# Side-chain changes in a minibinder against a DUF2147 protein

The target was a DUF2147 domain-containing protein from Thalassovita.

Target sequence: MFRSILFCAGLMGGAPALALANSALGTWMTEPDRKGQVAHVEARQCGDALCGQIVRTYDKTGNRVSTPNLGKQLFWDMKQVSPGVYQGTGWLPLQNATFQGNMKVKGDRMVVQGCIAFVCQSQTWRRVRVSS

Starting binder: VNFNYEARNKEDGETIAAEIRRLRALLRRLRGDPEHSREVADQIEALSEILEDFYAENPEFRP

Here is the predicted structure of the unmutated complex.
Amino acid sequence: MFRSILFCAGLMGGAPALALANSALGTWMTEPDRKGQVAHVEARQCGDALCGQIVRTYDKTGNRVSTPNLGKQLFWDMKQVSPGVYQGTGWLPLQNATFQGNMKVKGDRMVVQGCIAFVCQSQTWRRVRVSS
Amino acid sequence: VNFNYEARNKEDGETIAAEIRRLRALLRRLRGDPEHSREVADQIEALSEILEDFYAENPEFRP
Repeated sequence: MFRSILFCAGLMGGAPALALANSALGTWMTEPDRKGQVAHVEARQCGDALCGQIVRTYDKTGNRVSTPNLGKQLFWDMKQVSPGVYQGTGWLPLQNATFQGNMKVKGDRMVVQGCIAFVCQSQTWRRVRVSS
Repeated sequence: VNFNYEARNKEDGETIAAEIRRLRALLRRLRGDPEHSREVADQIEALSEILEDFYAENPEFRP
């Protein structure tokens, strides 16, 4: 099978898709806040952990807006503790306080949980395609 | 956009208040552990601010 089986190299392409499905890397759309505003949060590699930055904010009608929190980190030191599960530190902009952050990725959705001691709340964020 | 940790009803307020009491009791037991004491004190402060914001909007639930 010397010349006809070059297409078997396609088996090597499956690993990147699986890694993306379990990876928090990329851009995520938050749930709306009390004003109906949503953000896009970009999760990227920051040393040996992940961090997330607010890169765009939209009002309730879908128009791009500028807010004081634009460009700030929302979470950092997020380390993968099992496939698709991350633990680190998050920031509460309204209280200007930090909390224990947990993230769990399931394909195009990510459950983001913030805990202060044993009191926790969560959101479900949706993956955003950035460049097409 | 805020990822807001908010009390949304009376039960949330009661849960936060109970955790603050638990953390204050824990803080009393942490003598000689300044790093853990600071962490617990910071948690109490954050939860207390959330609870006070809740009572400001819902004064009928203030004890």

All structures and effects on binding described here were computed, not measured.

## 1. E19I+A46W

Per the model, E19I+A46W probably impaired recognition of the target severely. In the binder's first helix, E19 had lain against target A117, F118 and V119 and hydrogen-bonded to the F118 backbone, while A46, in the second helix, had touched target I116. Isoleucine cannot make that bond and tryptophan needs much more room, so either could have been responsible. The variant had no reliable placement, and the starting design remained the incumbent.

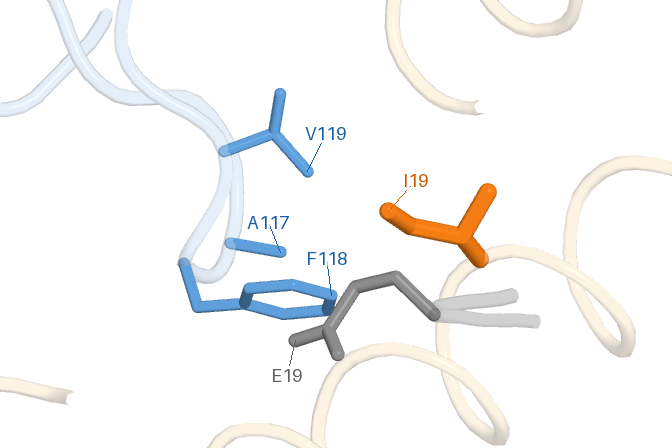
E19I beside target A117, F118 and V119, with the old side chain gray, the new one orange and target residues blue. Throughout, dashed lines are the polar contacts of just the one model drawn; the text goes by what most predictions agree on, which may be fewer bonds.

## 2. E6D+L23K

With E6D+L23K, the binder's predicted hold on the target loosened greatly. Binder E6 had formed a salt bridge with target R34 and a backbone hydrogen bond to target Q121, while binder L23 had rested on target A117. No convincing complex emerged to show whether the shorter acid or the new charge mattered more.

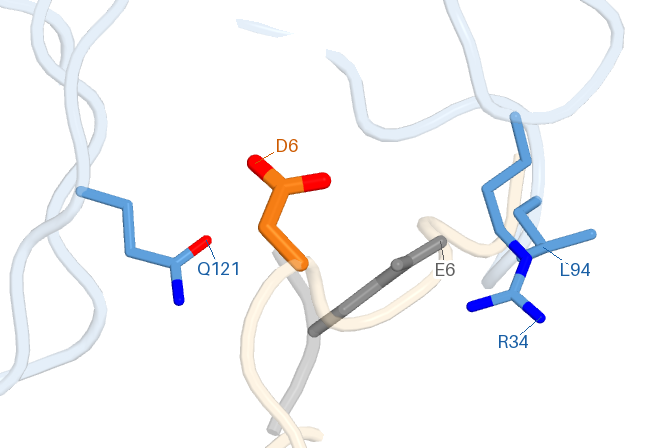
E6D overlaid on the incumbent's pose, near target R34, L94 and Q121.

## 3. E19M+E49N

The predicted effect of E19M+E49N was much weaker binding. Methionine could not supply binder E19's hydrogen bond to target F118, and asparagine shortened a side chain that had leaned on target Q95. The variant could not be placed reliably, and neither change could be blamed alone.

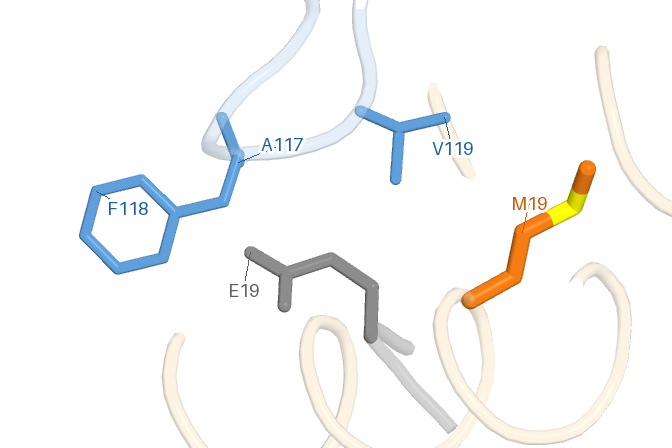
E19M overlaid on the incumbent's pose, near target A117, F118 and V119.

## 4. L23F+I50Q

The computed outcome of L23F+I50Q was a large loss of binding. Binder L23 and I50 had met target A117 and Q95, respectively. Extra bulk at the first site or polarity at the second may have spoiled the fit, but the new arrangement was too uncertain to tell.

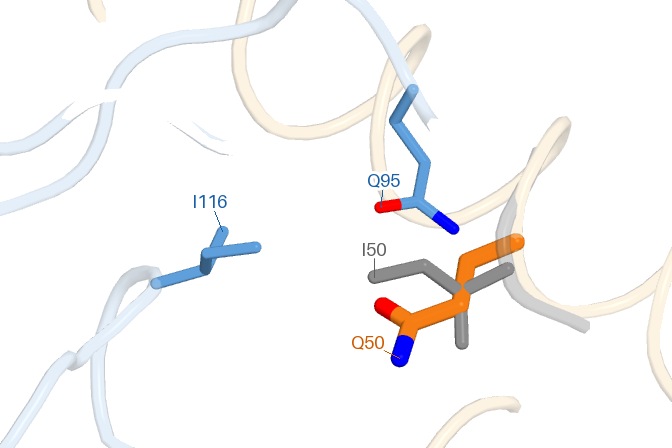
I50Q overlaid on the incumbent's pose, near target Q95 and I116.

## 5. R8V

The R8V variant was predicted to lose much of its affinity. Binder R8, in a loop, had only grazed target Q121, yet its replacement left no dependable binding arrangement. The contacts did not explain this result.

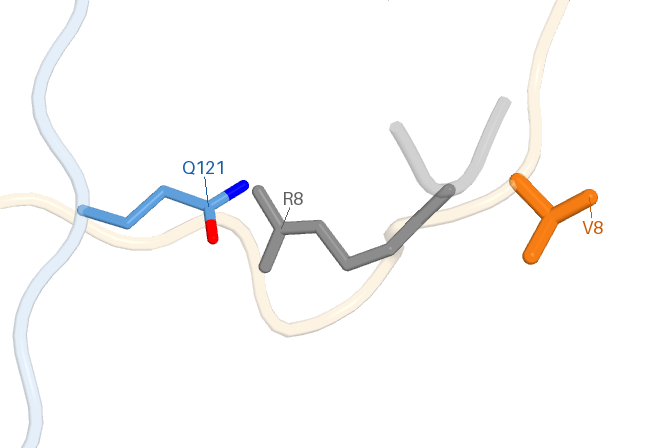
R8V overlaid on the incumbent's pose, near target Q121.

## 6. L47W

Per the model, L47W probably damaged recognition badly. Binder L47 had nestled against target I116 and V119, whereas the variant found no clear position. Tryptophan is also hydrophobic, which suggested that this patch needed a particular shape as well as a nonpolar partner.

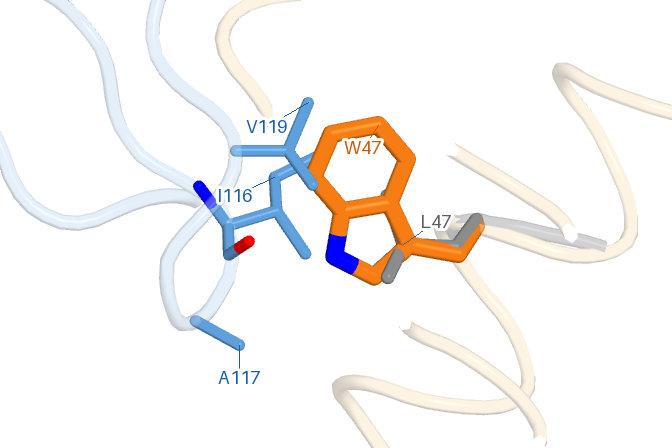
L47W overlaid on the incumbent's pose, near target I116, A117 and V119.

## 7. E19D

With E19D, the modelled hold on the target loosened sharply, and the starting design remained the incumbent. Aspartate kept the charge but was one carbon shorter, and no trustworthy complex resulted. The bond to the target's F118 backbone probably required both glutamate's reach and its polar tip, consistent with the isoleucine and methionine variants.

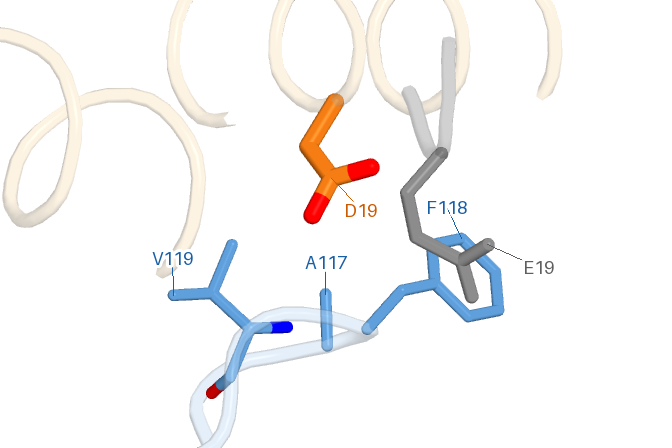
E19D beside target A117, F118 and V119.

## 8. E45R

The expected effect of E45R was much stronger binding. Binder E45, in the second helix, had made no lasting target contact. Arginine hydrogen-bonded to the backbone of target Q95 and N96, and binder Y5 gained contact with target G114. A long hydrogen-bond donor probably suited backbone carbonyls that glutamate could not engage. This variant became the incumbent.

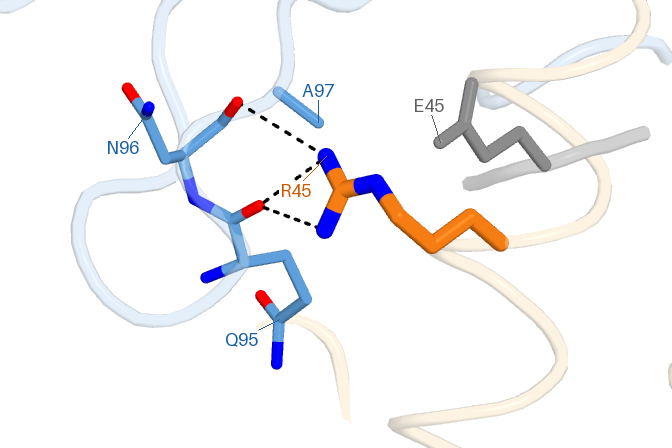
E45R beside target Q95, N96 and A97.

## 9. N2G+H36R

The predicted outcome of N2G+H36R was a gain in binding. Binder N2 had rested against target T30, whereas glycine only skimmed T30 and nearby residues. Binder position 36 had no persistent target contact before or after. The contacts did not account for the gain, and both changes passed into the new incumbent.

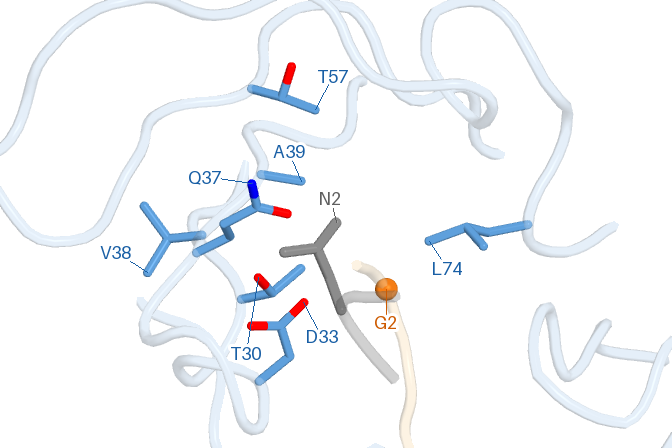
N2G among target residues including T30, Q37, V38 and L74.

## 10. Q43A

The Q43A variant was expected to lose affinity and was set aside. Binder Q43 had lain across target I116 and A117, while alanine just brushed I116. Although polar at its tip, glutamine apparently provided useful packing through its length.

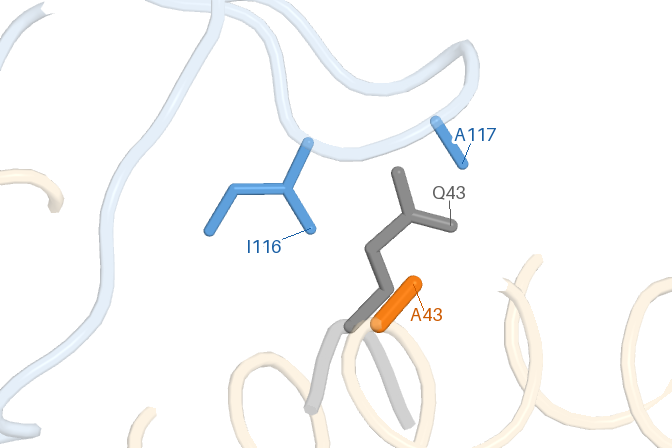
Q43A beside target I116 and A117.

## 11. Y5M+E6G

Per the model, Y5M+E6G probably enhanced recognition. Methionine kept tyrosine's packing against target L92, I116, V119, C120 and Q121 but lost its hydrogen bonds to the V119 and C120 backbone. Glycine gave up the salt bridge to target R34 while retaining the backbone bond to Q121.

Binder I16 and L47 both picked up contact with target V119, so closer nonpolar packing may have outweighed the polar losses. Neither change could be credited alone, and the variant became the incumbent.

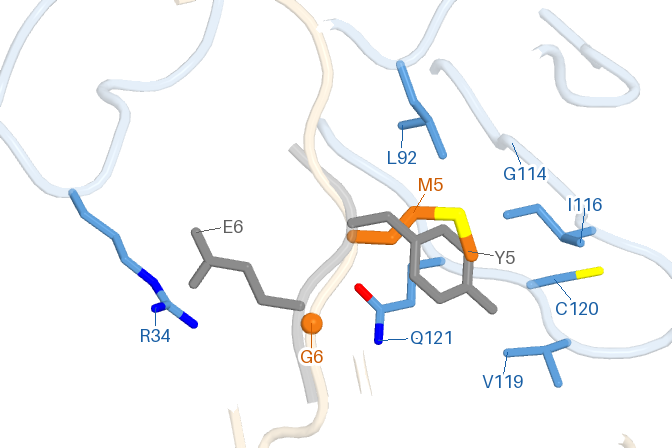
Y5M+E6G among target residues including R34, L92, I116, V119 and Q121.

## 12. F3Y+I50N

With F3Y+I50N, the computed hold on the target loosened greatly. Binder Y3 kept much of phenylalanine's packing and added hydrogen bonds to the backbone of target G114 and Q121, and binder N50 still touched target Q95. However, binder V1 lost its backbone bond to target N69. Burying new polar groups may have cost more than the added bonds repaid.

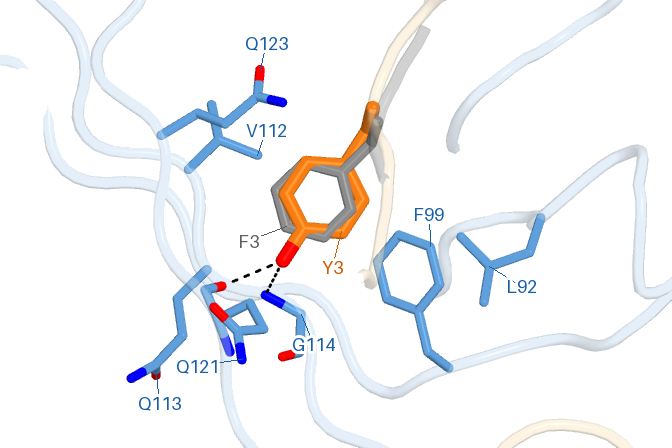
F3Y among target residues including F99, V112, G114 and Q121.

## 13. E19M+L47V

The modelled effect of E19M+L47V was far weaker binding, with no well-defined complex. Methionine removed the group that had bonded to target F118, and valine shortened the side chain that had met target I116 and V119. Either loss could have unseated the binder.

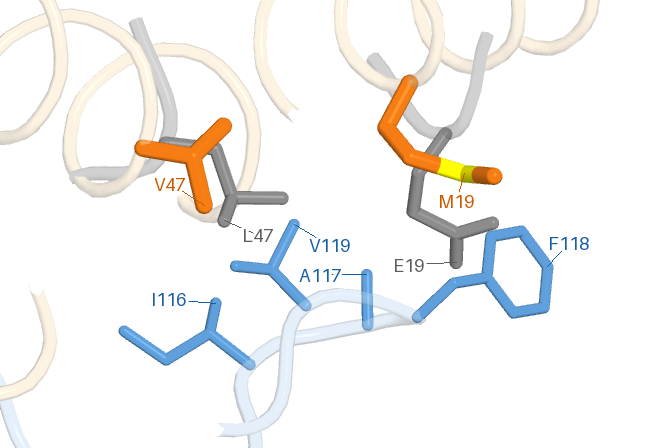
E19M+L47V beside target I116, A117, F118 and V119.

## 14. F3V+R45N

The predicted outcome of F3V+R45N was a steep loss of binding. Valine still met target F99 and V112 but lacked phenylalanine's reach to G114, S122 and Q123. Asparagine lost arginine's bonds to target Q95 and N96. Binder V1 also let go of target T57 and N69, and a new backbone bond from binder G2 to target Q123 apparently did not compensate.

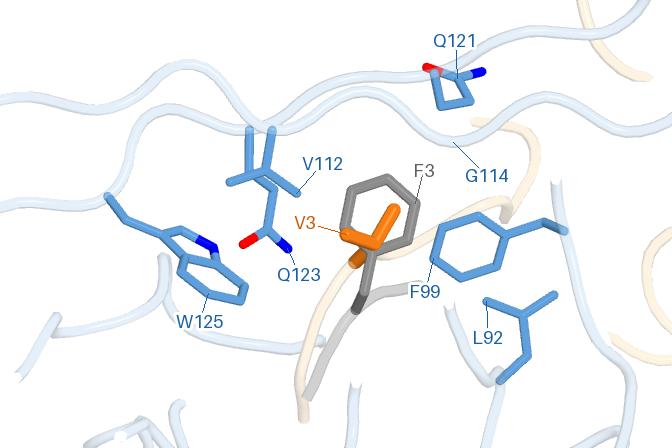
F3V among target residues including F99, V112, G114 and Q123.

## 15. M5A

The M5A variant was predicted to lose affinity. Alanine kept none of methionine's contacts around target L92, I116 and V119, and binder V1 and F3 lost some of theirs. Binder D53 gained a salt bridge to target R34, but this seemed a poor substitute for covering the hydrophobic patch.

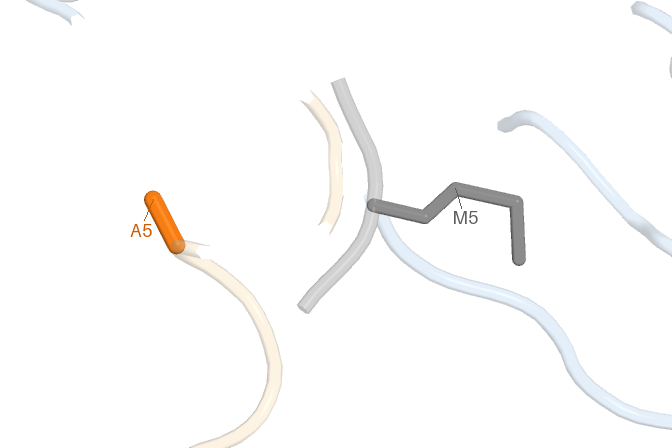
M5A, with the incumbent overlaid on the variant's pose and no target residue near enough to draw.

## 16. G2Q+L47M

Per the model, G2Q+L47M probably impaired recognition severely, so the incumbent stayed. Binder G2 had lightly touched target T30, L74 and Q123, and binder L47 had fitted against target I116 and V119. Crowding by glutamine or loss of leucine's branched shape was plausible, but the variant's placement was too uncertain to decide.

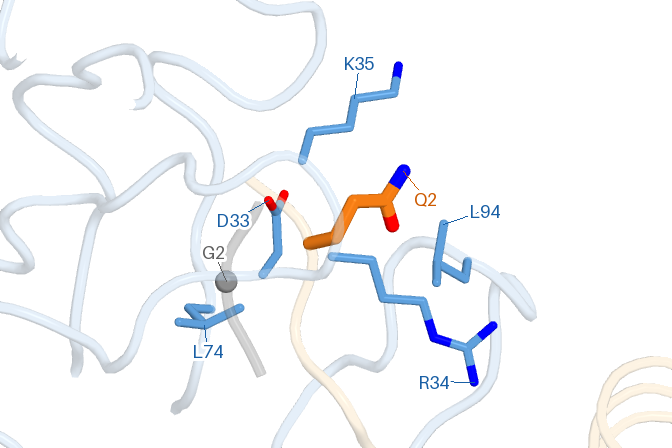
G2Q overlaid on the incumbent's pose, near target D33, R34, K35, L74 and L94.

## What the predictions favored

The best design was variant 11, which carried N2G+Y5M+E6G+H36R+E45R and was predicted to bind far better than the start.

Final sequence: VGFNMGARNKEDGETIAAEIRRLRALLRRLRGDPERSREVADQIRALSEILEDFYAENPEFRP

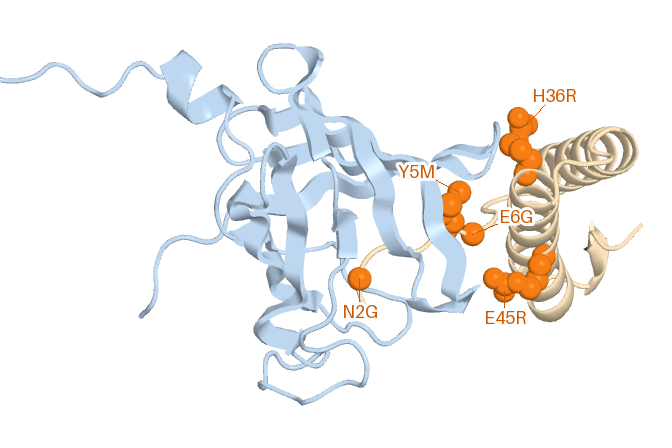
The final complex, with the target pale blue, the binder pale orange and side chains that differ from the start as orange spheres.

The predictions favored a binder that covered the target's I116 to V119 stretch and bonded to its exposed backbone. In the binder's opening loop, that meant phenylalanine at position 3 against target F99 and V112, and a sizeable nonpolar side chain such as methionine at 5 against target L92, I116 and V119. Binder V1 and G6 added backbone bonds to target N69 and Q121.

On the binder's helices, the preferred residues were glutamate at 19 to reach the target's F118 backbone, arginine at 45 to reach that of Q95 and N96, and glutamine at 43 and leucine at 47 to fit around target I116.

The predictions argued against shortening binder positions 5, 19 or 43, putting tryptophan at 47, or replacing R8 with valine. Evidence against altering binder F3, L23 or I50 came only from paired changes. Extra hydrogen bonds or salt bridges did not ensure a predicted gain when existing contacts were lost along the way.